Biochemist: What is the target, and where does the binder sit?

Structural biologist: It is a bacterial protein with a cyclic nucleotide-binding domain. The site spans helices, strands and loops, mixing hydrophobic and charged side chains. Every structure and outcome here is computed, not measured.

Biochemist: The target sequence is: METTEKPHPHFMWKDLFRPGKNEKTDMLDVLKDNILFATLTRRELKYLSSLLYERVYQQDEPVFKQNDRGIGMYLIAKGRIAINTHNPQGDVHVTTLAEGNFFGELALIDPENIRTATAIAMDRTALIGFFKPDLMEIIERKPDMGAKILFQLALVLGRRLLETTEKITFLTRTKGMVLPHDEIV

The starting binder, a three-helix miniprotein, is: MSAEILRKLRVLAENGLLNDAVALARGLLRIERQAREDGLPPAETARRYGQVEQMLDDAYDDVIAKQ

Modelled complex:
Amino acid sequence: METTEKPHPHFMWKDLFRPGKNEKTDMLDVLKDNILFATLTRRELKYLSSLLYERVYQQDEPVFKQNDRGIGMYLIAKGRIAINTHNPQGDVHVTTLAEGNFFGELALIDPENIRTATAIAMDRTALIGFFKPDLMEIIERKPDMGAKILFQLALVLGRRLLETTEKITFLTRTKGMVLPHDEIV
Amino acid sequence: MSAEILRKLRVLAENGLLNDAVALARGLLRIERQAREDGLPPAETARRYGQVEQMLDDAYDDVIAKQ
């Protein structure tokens, strides 16, 4: 049996159950302040927290890369995330997201979701992931809770659509229109 | 969970999709537990398991296509 010069990290069972520094009180505070979960009861938030876990990222560690498929979104519990794109003219910094923000939410509903940007931790950052299998579990086991989450997601996506439409209208009215980059991740 | 599923999860994890792989694996394991302990009917188990397995297959195929 021949080994490579640079061993690859191997998937280990502990990776399946990698609990972060997950304290239910701290996570519940992050979850209740997020628009997607704002209409959930405390009992529903506790159930949600049992499905999720926190992971800490170091400075410059990627969360996901442009052109990868994505099946989940992330809430920023602490720290900062840079959203960057790479196009033929080079790398472009799109935005910085901080504590209380979230990204990647389209991945919860779009079966063909491909990440349009790279998300990288700018400093020591704690993220809570919410993934499509988690949402499916909620919809199947607690449909009223699922409806609350889906309604809030629709509000978020609707606001983003309206904002994009307003930008297009403004740019169309000003000579030399340049369409903005898609910030969906 | 089958050996083929585990292999695909490892490919995802090794190609920058560790969080996705963990979420898919946890979803599959939850369904297996529900079938064993909570009386989830076999047809419903197969339906839910197949949905998560399809997500895994889609992600796996994307990774392979980029190589």
């Amino acid at each position: 049996m021949e080994t490579t010069e640079k061993p690859h990290p191997h998937f280990m069972w502990k990776d399946l159950f990698r609990p972060g520094k997950n304290e239910k009180t701290d996570m519940l505070d992050v979850l209740k302040d997020n628009i997607l979960f704002a209409t959930l009861t405390r009992r529903e938030l506790k159930y949600l927290s049992s499905l999720l876990y926190e992971r800490v990222y170091q400075q410059d560690e990627p969360v996901f890369k442009q052109n990868d498929r994505g099946i989940g979104m992330y809430l920023i519990a602490k720290g900062r995330i840079a959203i960057n794109t790479h196009n033929p003219q080079g790398d472009v910094h799109v935005t910085t997201l901080a504590e209380g923000n979230f990204f990647g939410e389209l991945a919860l509903i779009d079966p063909e979701n491909i990440r349009t940007a790279t998300a990288i931790a700018m400093d020591r950052t704690a993220l809570i992931g919410f993934f499509k299998p988690d949402l499916m579990e909620i919809i199947e086991r607690k449909p009223d809770m699922g409806a609350k989450i889906l309604f809030q997601l629709a509000l978020v996506l609707g606001r983003r659509l309206l904002e994009t439409t307003e930008k297009i209208t403004f740019l169309t009215r000003t000579k030399g229109m340049v369409l903005p980059h898609d910030e969906i991740v | 969970m089958s050996a083929e599923i585990l292999r695909k999860l490892r490919v995802l994890a090794e190609n920058g999709l560790l969080n996705d792989a963990v979420a898919l694996a946890r979803g599959l394991l939850r369904i297996e537990r529900q079938a064993r302990e909570d009386g989830l009917p076999p047809a419903e188990t197969a339906r839910r398991y197949g949905q998560v397995e399809q997500m895994l297959d889609d992600a796996y195929d994307d990774v392979i296509a980029k190589q």

What does the swap A13E do in the binder's first helix?

Structural biologist: Computed binding is about unchanged, so the parent sequence stays. Alanine rests against target F11, while glutamate packs against and hydrogen-bonds to target W13. Binder L6 loses that tryptophan and binder R48 gains a salt bridge to target E137, so gains and losses may cancel.

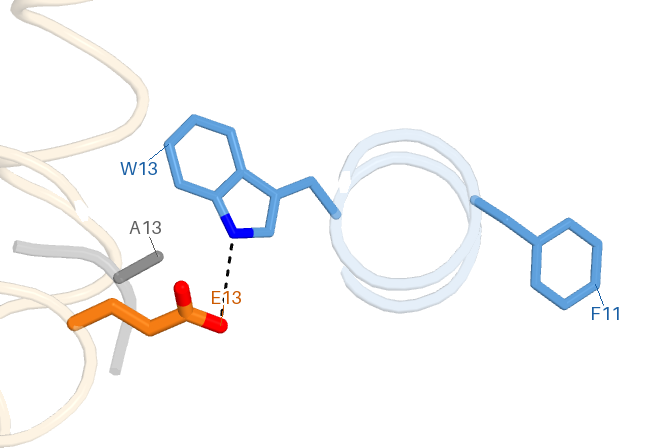
A13E near target F11 and W13, with the old side chain gray, the new one orange and target residues blue. Each close-up shows one of several predicted models, with close polar atoms joined by dashes; the text counts only contacts that most of the models share.

Biochemist: What about E14W with R26Y?

Structural biologist: The pair is predicted to bind far worse and is dropped. Binder E14 only grazes target P9 and H10, and binder R26 grazes target L16, S50, L51 and Y53. The variant has no reliable placement. Aromatic rings may be too bulky here, but neither swap can be singled out.

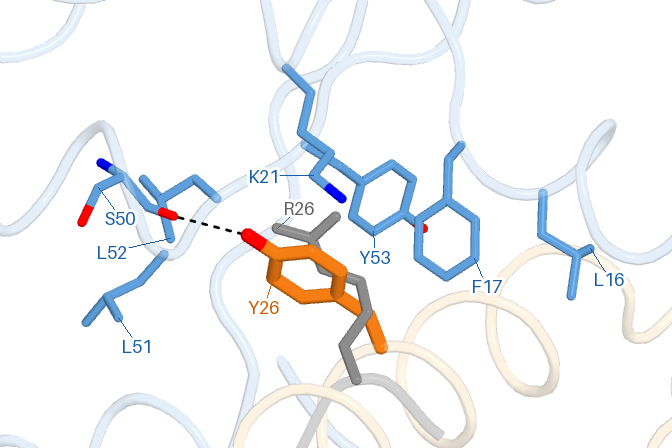
R26Y near target L16, L51 and Y53.

Biochemist: And G27E, in the second helix?

Structural biologist: The predicted effect is strongly negative, so glycine stays. It lies just against target P133, and with glutamate the binding mode becomes uncertain. There may be little room for a side chain, especially an acidic one near target D134 and E137.

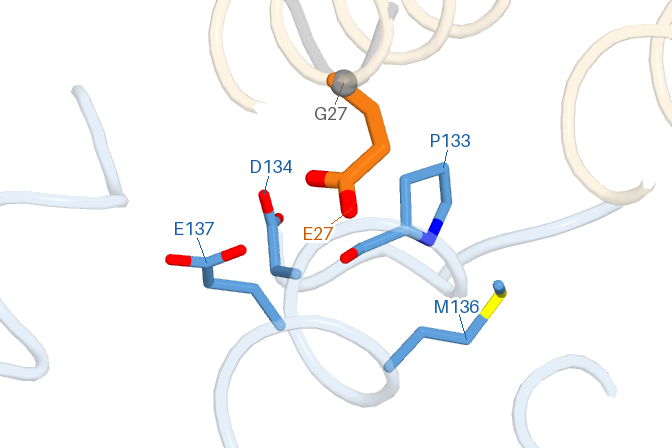
G27E laid onto the parent's pose, near target P133, D134 and E137.

Biochemist: How do L17Y and K66F fare?

Structural biologist: They are inferior by the score and are not kept. Tyrosine in the binder's loop leans on target D68, as leucine does. Binder K66 forms a salt bridge with D68 and a hydrogen bond to the backbone of target N67, whereas phenylalanine makes no lasting contact. Losing those polar links is a plausible cause, though not an isolated one.

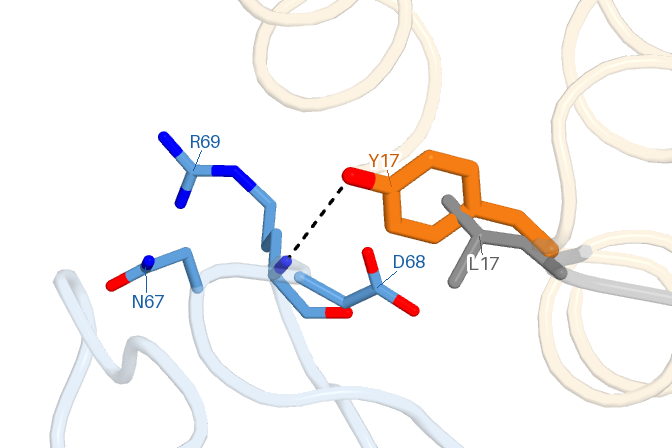
L17Y near target N67, D68 and R69.

Biochemist: What happens with D38E and M55W?

Structural biologist: Computed binding goes up, and both enter the parent sequence. Binder D38 scarcely reaches target R141, but the longer glutamate forms a salt bridge with it. In the third helix, tryptophan covers target K132, P133 and M136 like the methionine it replaces, perhaps more fully. Binder V52 also meets M136, while binder L6 leaves target W13. Either swap could supply the gain.

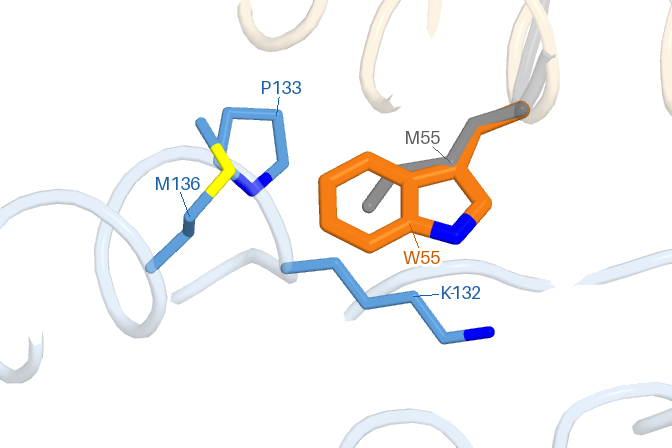
M55W near target K132, P133 and M136.

Biochemist: What of L17D, N19W and L24F together?

Structural biologist: They are expected to hurt badly and are discarded. In the parent, binder L17 touches target D68 and binder L24 touches target I71. Binder N19 hydrogen-bonds to target Y57 and Y74 while nestling against Y74 and F131. No convincing complex emerges after the swaps. Tryptophan may not fit the asparagine's niche, and aspartate may repel D68.

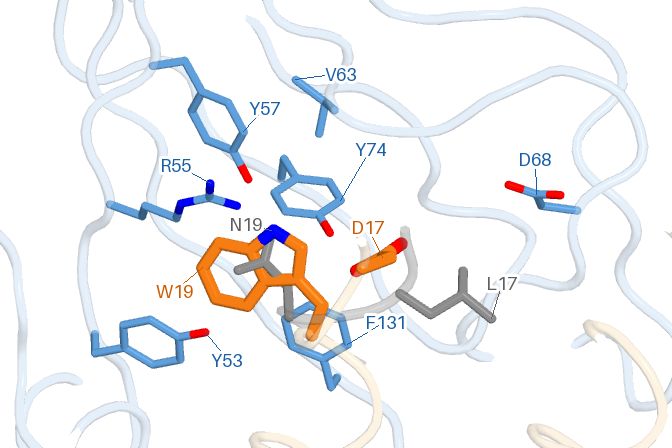
N19W and L17D laid onto the parent's pose, near target Y57, D68, Y74 and F131.

Biochemist: And Q34P with R47Y?

Structural biologist: Computed binding falls sharply, so the parent stands. Binder Q34 hydrogen-bonds to target E137, and binder R47 forms a salt bridge with target E140. The variant cannot be placed reliably. Proline may disrupt the second helix, and tyrosine lacks the charge that complements E140.

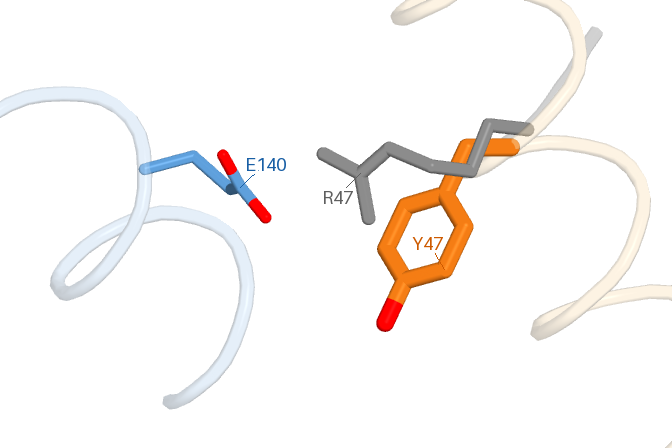
R47Y laid onto the parent's pose, near target E140.

Biochemist: How about a trial of A13E, L18P and V22E?

Structural biologist: This set is superior by the score, and all three carry forward. Binder residue 13 moves from target F11 to L16. Binder L18 lies against target F11 and D15, while proline only brushes L16. Binder V22 contacts target D15, L16 and Y53, whereas glutamate rests on F17. Binder R26 also gains a hydrogen bond to Y53. Proline often suits the start of a helix, but the contacts don't clearly explain the gain, and A13E alone is neutral in the starting design.

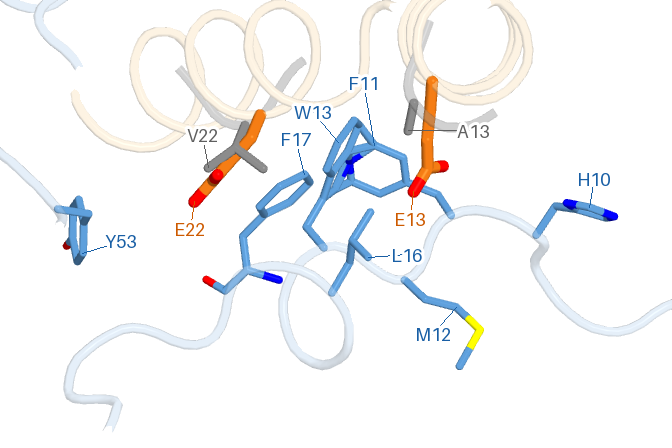
V22E and A13E near target F11, L16, F17 and Y53.

Biochemist: What do L9D, A21V and E22Q do?

Structural biologist: Their predicted effect is heavily negative, and none is retained. Binder L9 and A21 have no persistent target contact, and binder E22 lies against target F17. The variant's position is unresolved. The swaps might disturb the binder's own packing, but the contacts cannot say which matters.

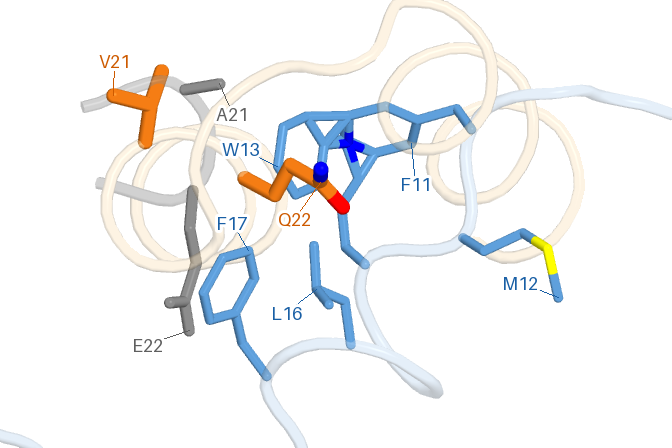
E22Q and A21V laid onto the parent's pose, near target W13, L16 and F17.

Biochemist: And A59L, in the third helix?

Structural biologist: It is predicted to bind better and joins the parent sequence. Alanine hardly reaches target R69, whereas leucine settles against R69, G70 and I71. The larger hydrophobic side chain probably fills space along this loop. The gain comes even though binder R26 loses its hydrogen bond to target Y53.

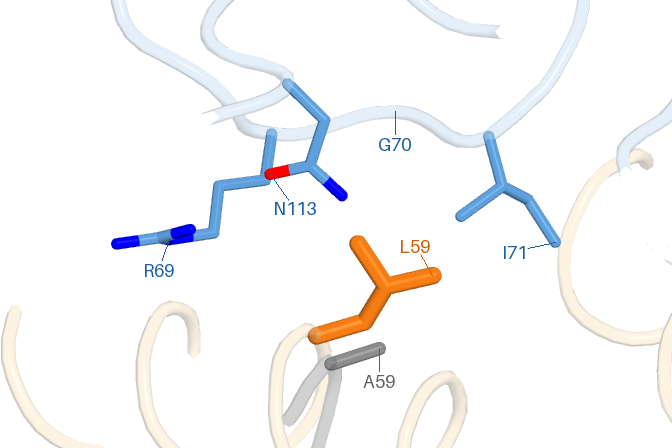
A59L near target R69, G70 and I71.

Biochemist: What about N19P, W55M and L59A?

Structural biologist: They are far inferior by the score and are set aside. Proline cannot make binder N19's hydrogen bonds to target Y57 and Y74. The other swaps restore the smaller starting residues against target P133 and the R69 loop, and no dependable pose remains. Earlier designs do dock with M55 and A59, which casts suspicion on the proline without isolating it.

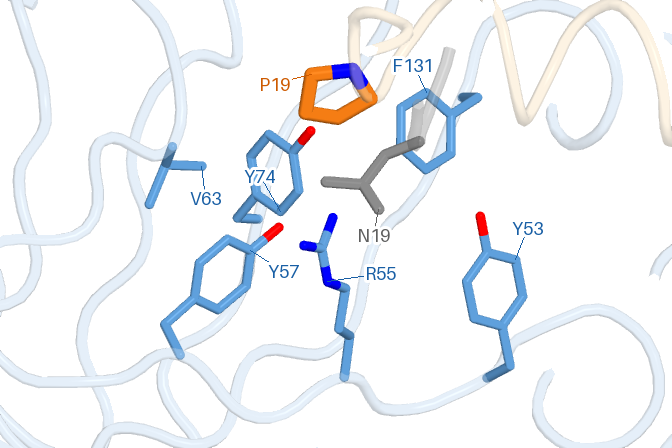
N19P laid onto the parent's pose, near target Y57, Y74 and F131.

Biochemist: How does the binder respond to Q51L?

Structural biologist: Computed binding goes down, so glutamine remains. Both side chains lie against target M136, and binder V52 gains contact with it too. The contacts don't explain the loss, though a polar group may suit a spot near the binder's charged contacts with target E140.

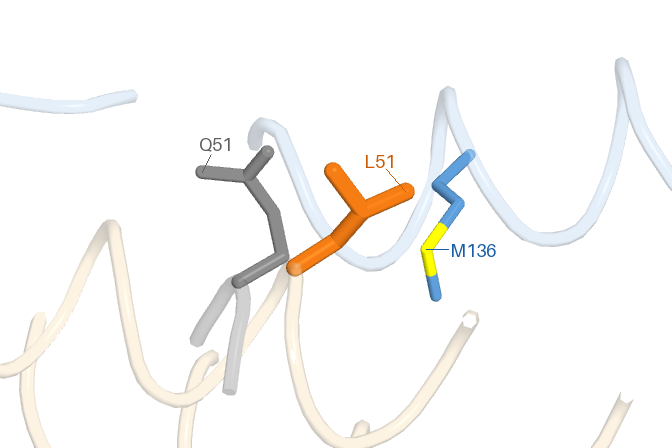
Q51L near target M136.

Biochemist: And R26M with R30K?

Structural biologist: The pair is expected to hurt and is not adopted. Binder R26 lies along target L16 and Y53, but methionine finds no stable partner. Binder R30 forms a salt bridge with target D134 and leans on E137. Lysine pairs with E137 instead, and binder Q34 loses its hydrogen bond there. Arginine's reach and broad charged tip may matter at either position.

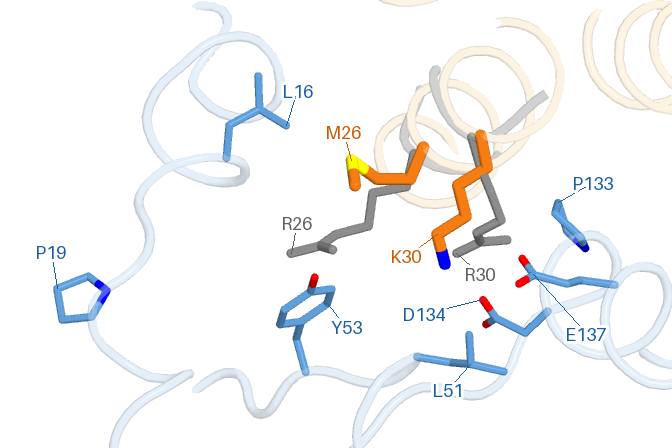
R30K and R26M near target L16, Y53, D134 and E137.

Biochemist: What does L29G do in the second helix?

Structural biologist: The predicted effect is roughly neutral, and the parent keeps leucine. Glycine gives up leucine's packing against target L16 and F17, while binder R30 gains a hydrogen bond to the backbone of target P133. Either that compensates, or the leucine contributes little.

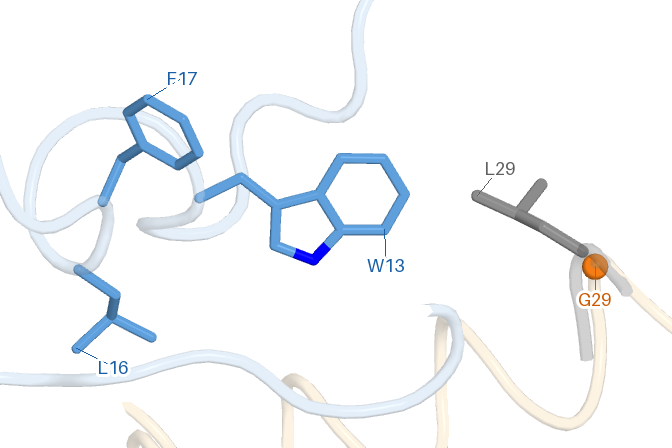
L29G near target W13, L16 and F17.

Biochemist: And L9E, in the first helix?

Structural biologist: It is predicted to bind much worse and is rejected. Leucine only skims target W13, yet glutamate leaves the complex without a trustworthy pose. Along with the earlier trial containing L9D, this suggests that an acid here upsets the binder's own hydrophobic packing.

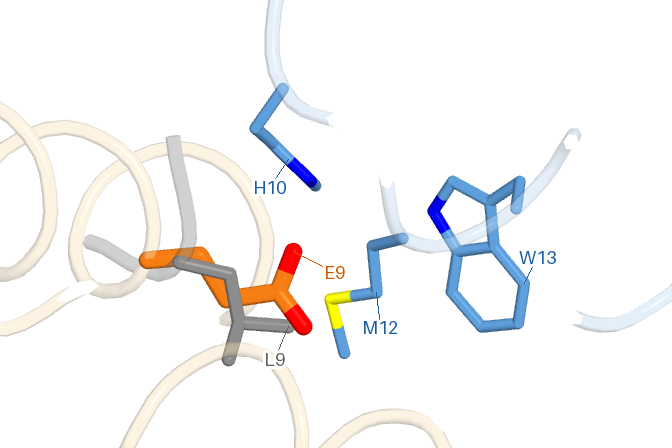
L9E near target H10, M12 and W13.

Biochemist: Which design comes out best overall?

Structural biologist: The one carrying A13E, L18P, V22E, D38E, M55W and A59L. It is predicted to bind far better than the start, with a confidently modelled interface.

Its sequence is: MSAEILRKLRVLEENGLPNDAEALARGLLRIERQAREEGLPPAETARRYGQVEQWLDDLYDDVIAKQ

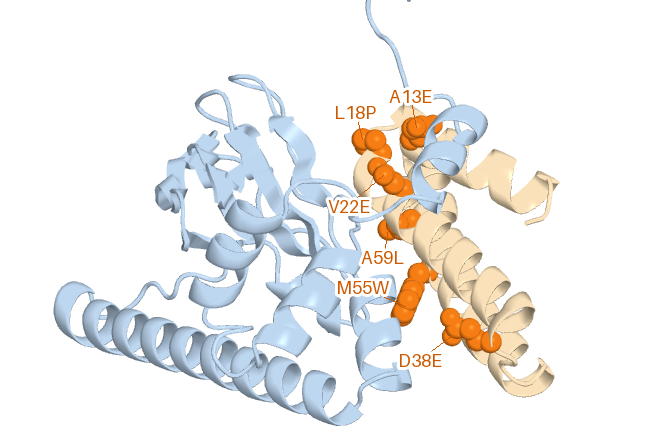
The final complex, with the target pale blue, the binder pale orange and side chains that differ from the start as orange spheres.

Biochemist: So what does this target want from a binder?

Structural biologist: The predictions favor a small hydrogen-bonding side chain, binder N19, at target Y57 and Y74, with binder D20 bonding to the backbone of target I71. They favor leucine at binder position 59 against the target's R69 to I71 loop, and accommodate tryptophan at 55 over target P133 and M136.

Around these, the favored design pairs opposite charges: binder R30 with target D134, R47 and R48 with target E140, E38 with target R141, D62 with target R69, and K66 with target D68. It also keeps binder R26 along target L16 and Y53, and binder Q34 at target E137. Many of these roles rest on modelled contacts or grouped swaps.

The clearest things to avoid are glutamate at binder positions 9 and 27 and leucine at 51. Less certainly, the predictions discourage replacing N19, putting proline in mid-helix, or trading charged side chains for aromatic ones.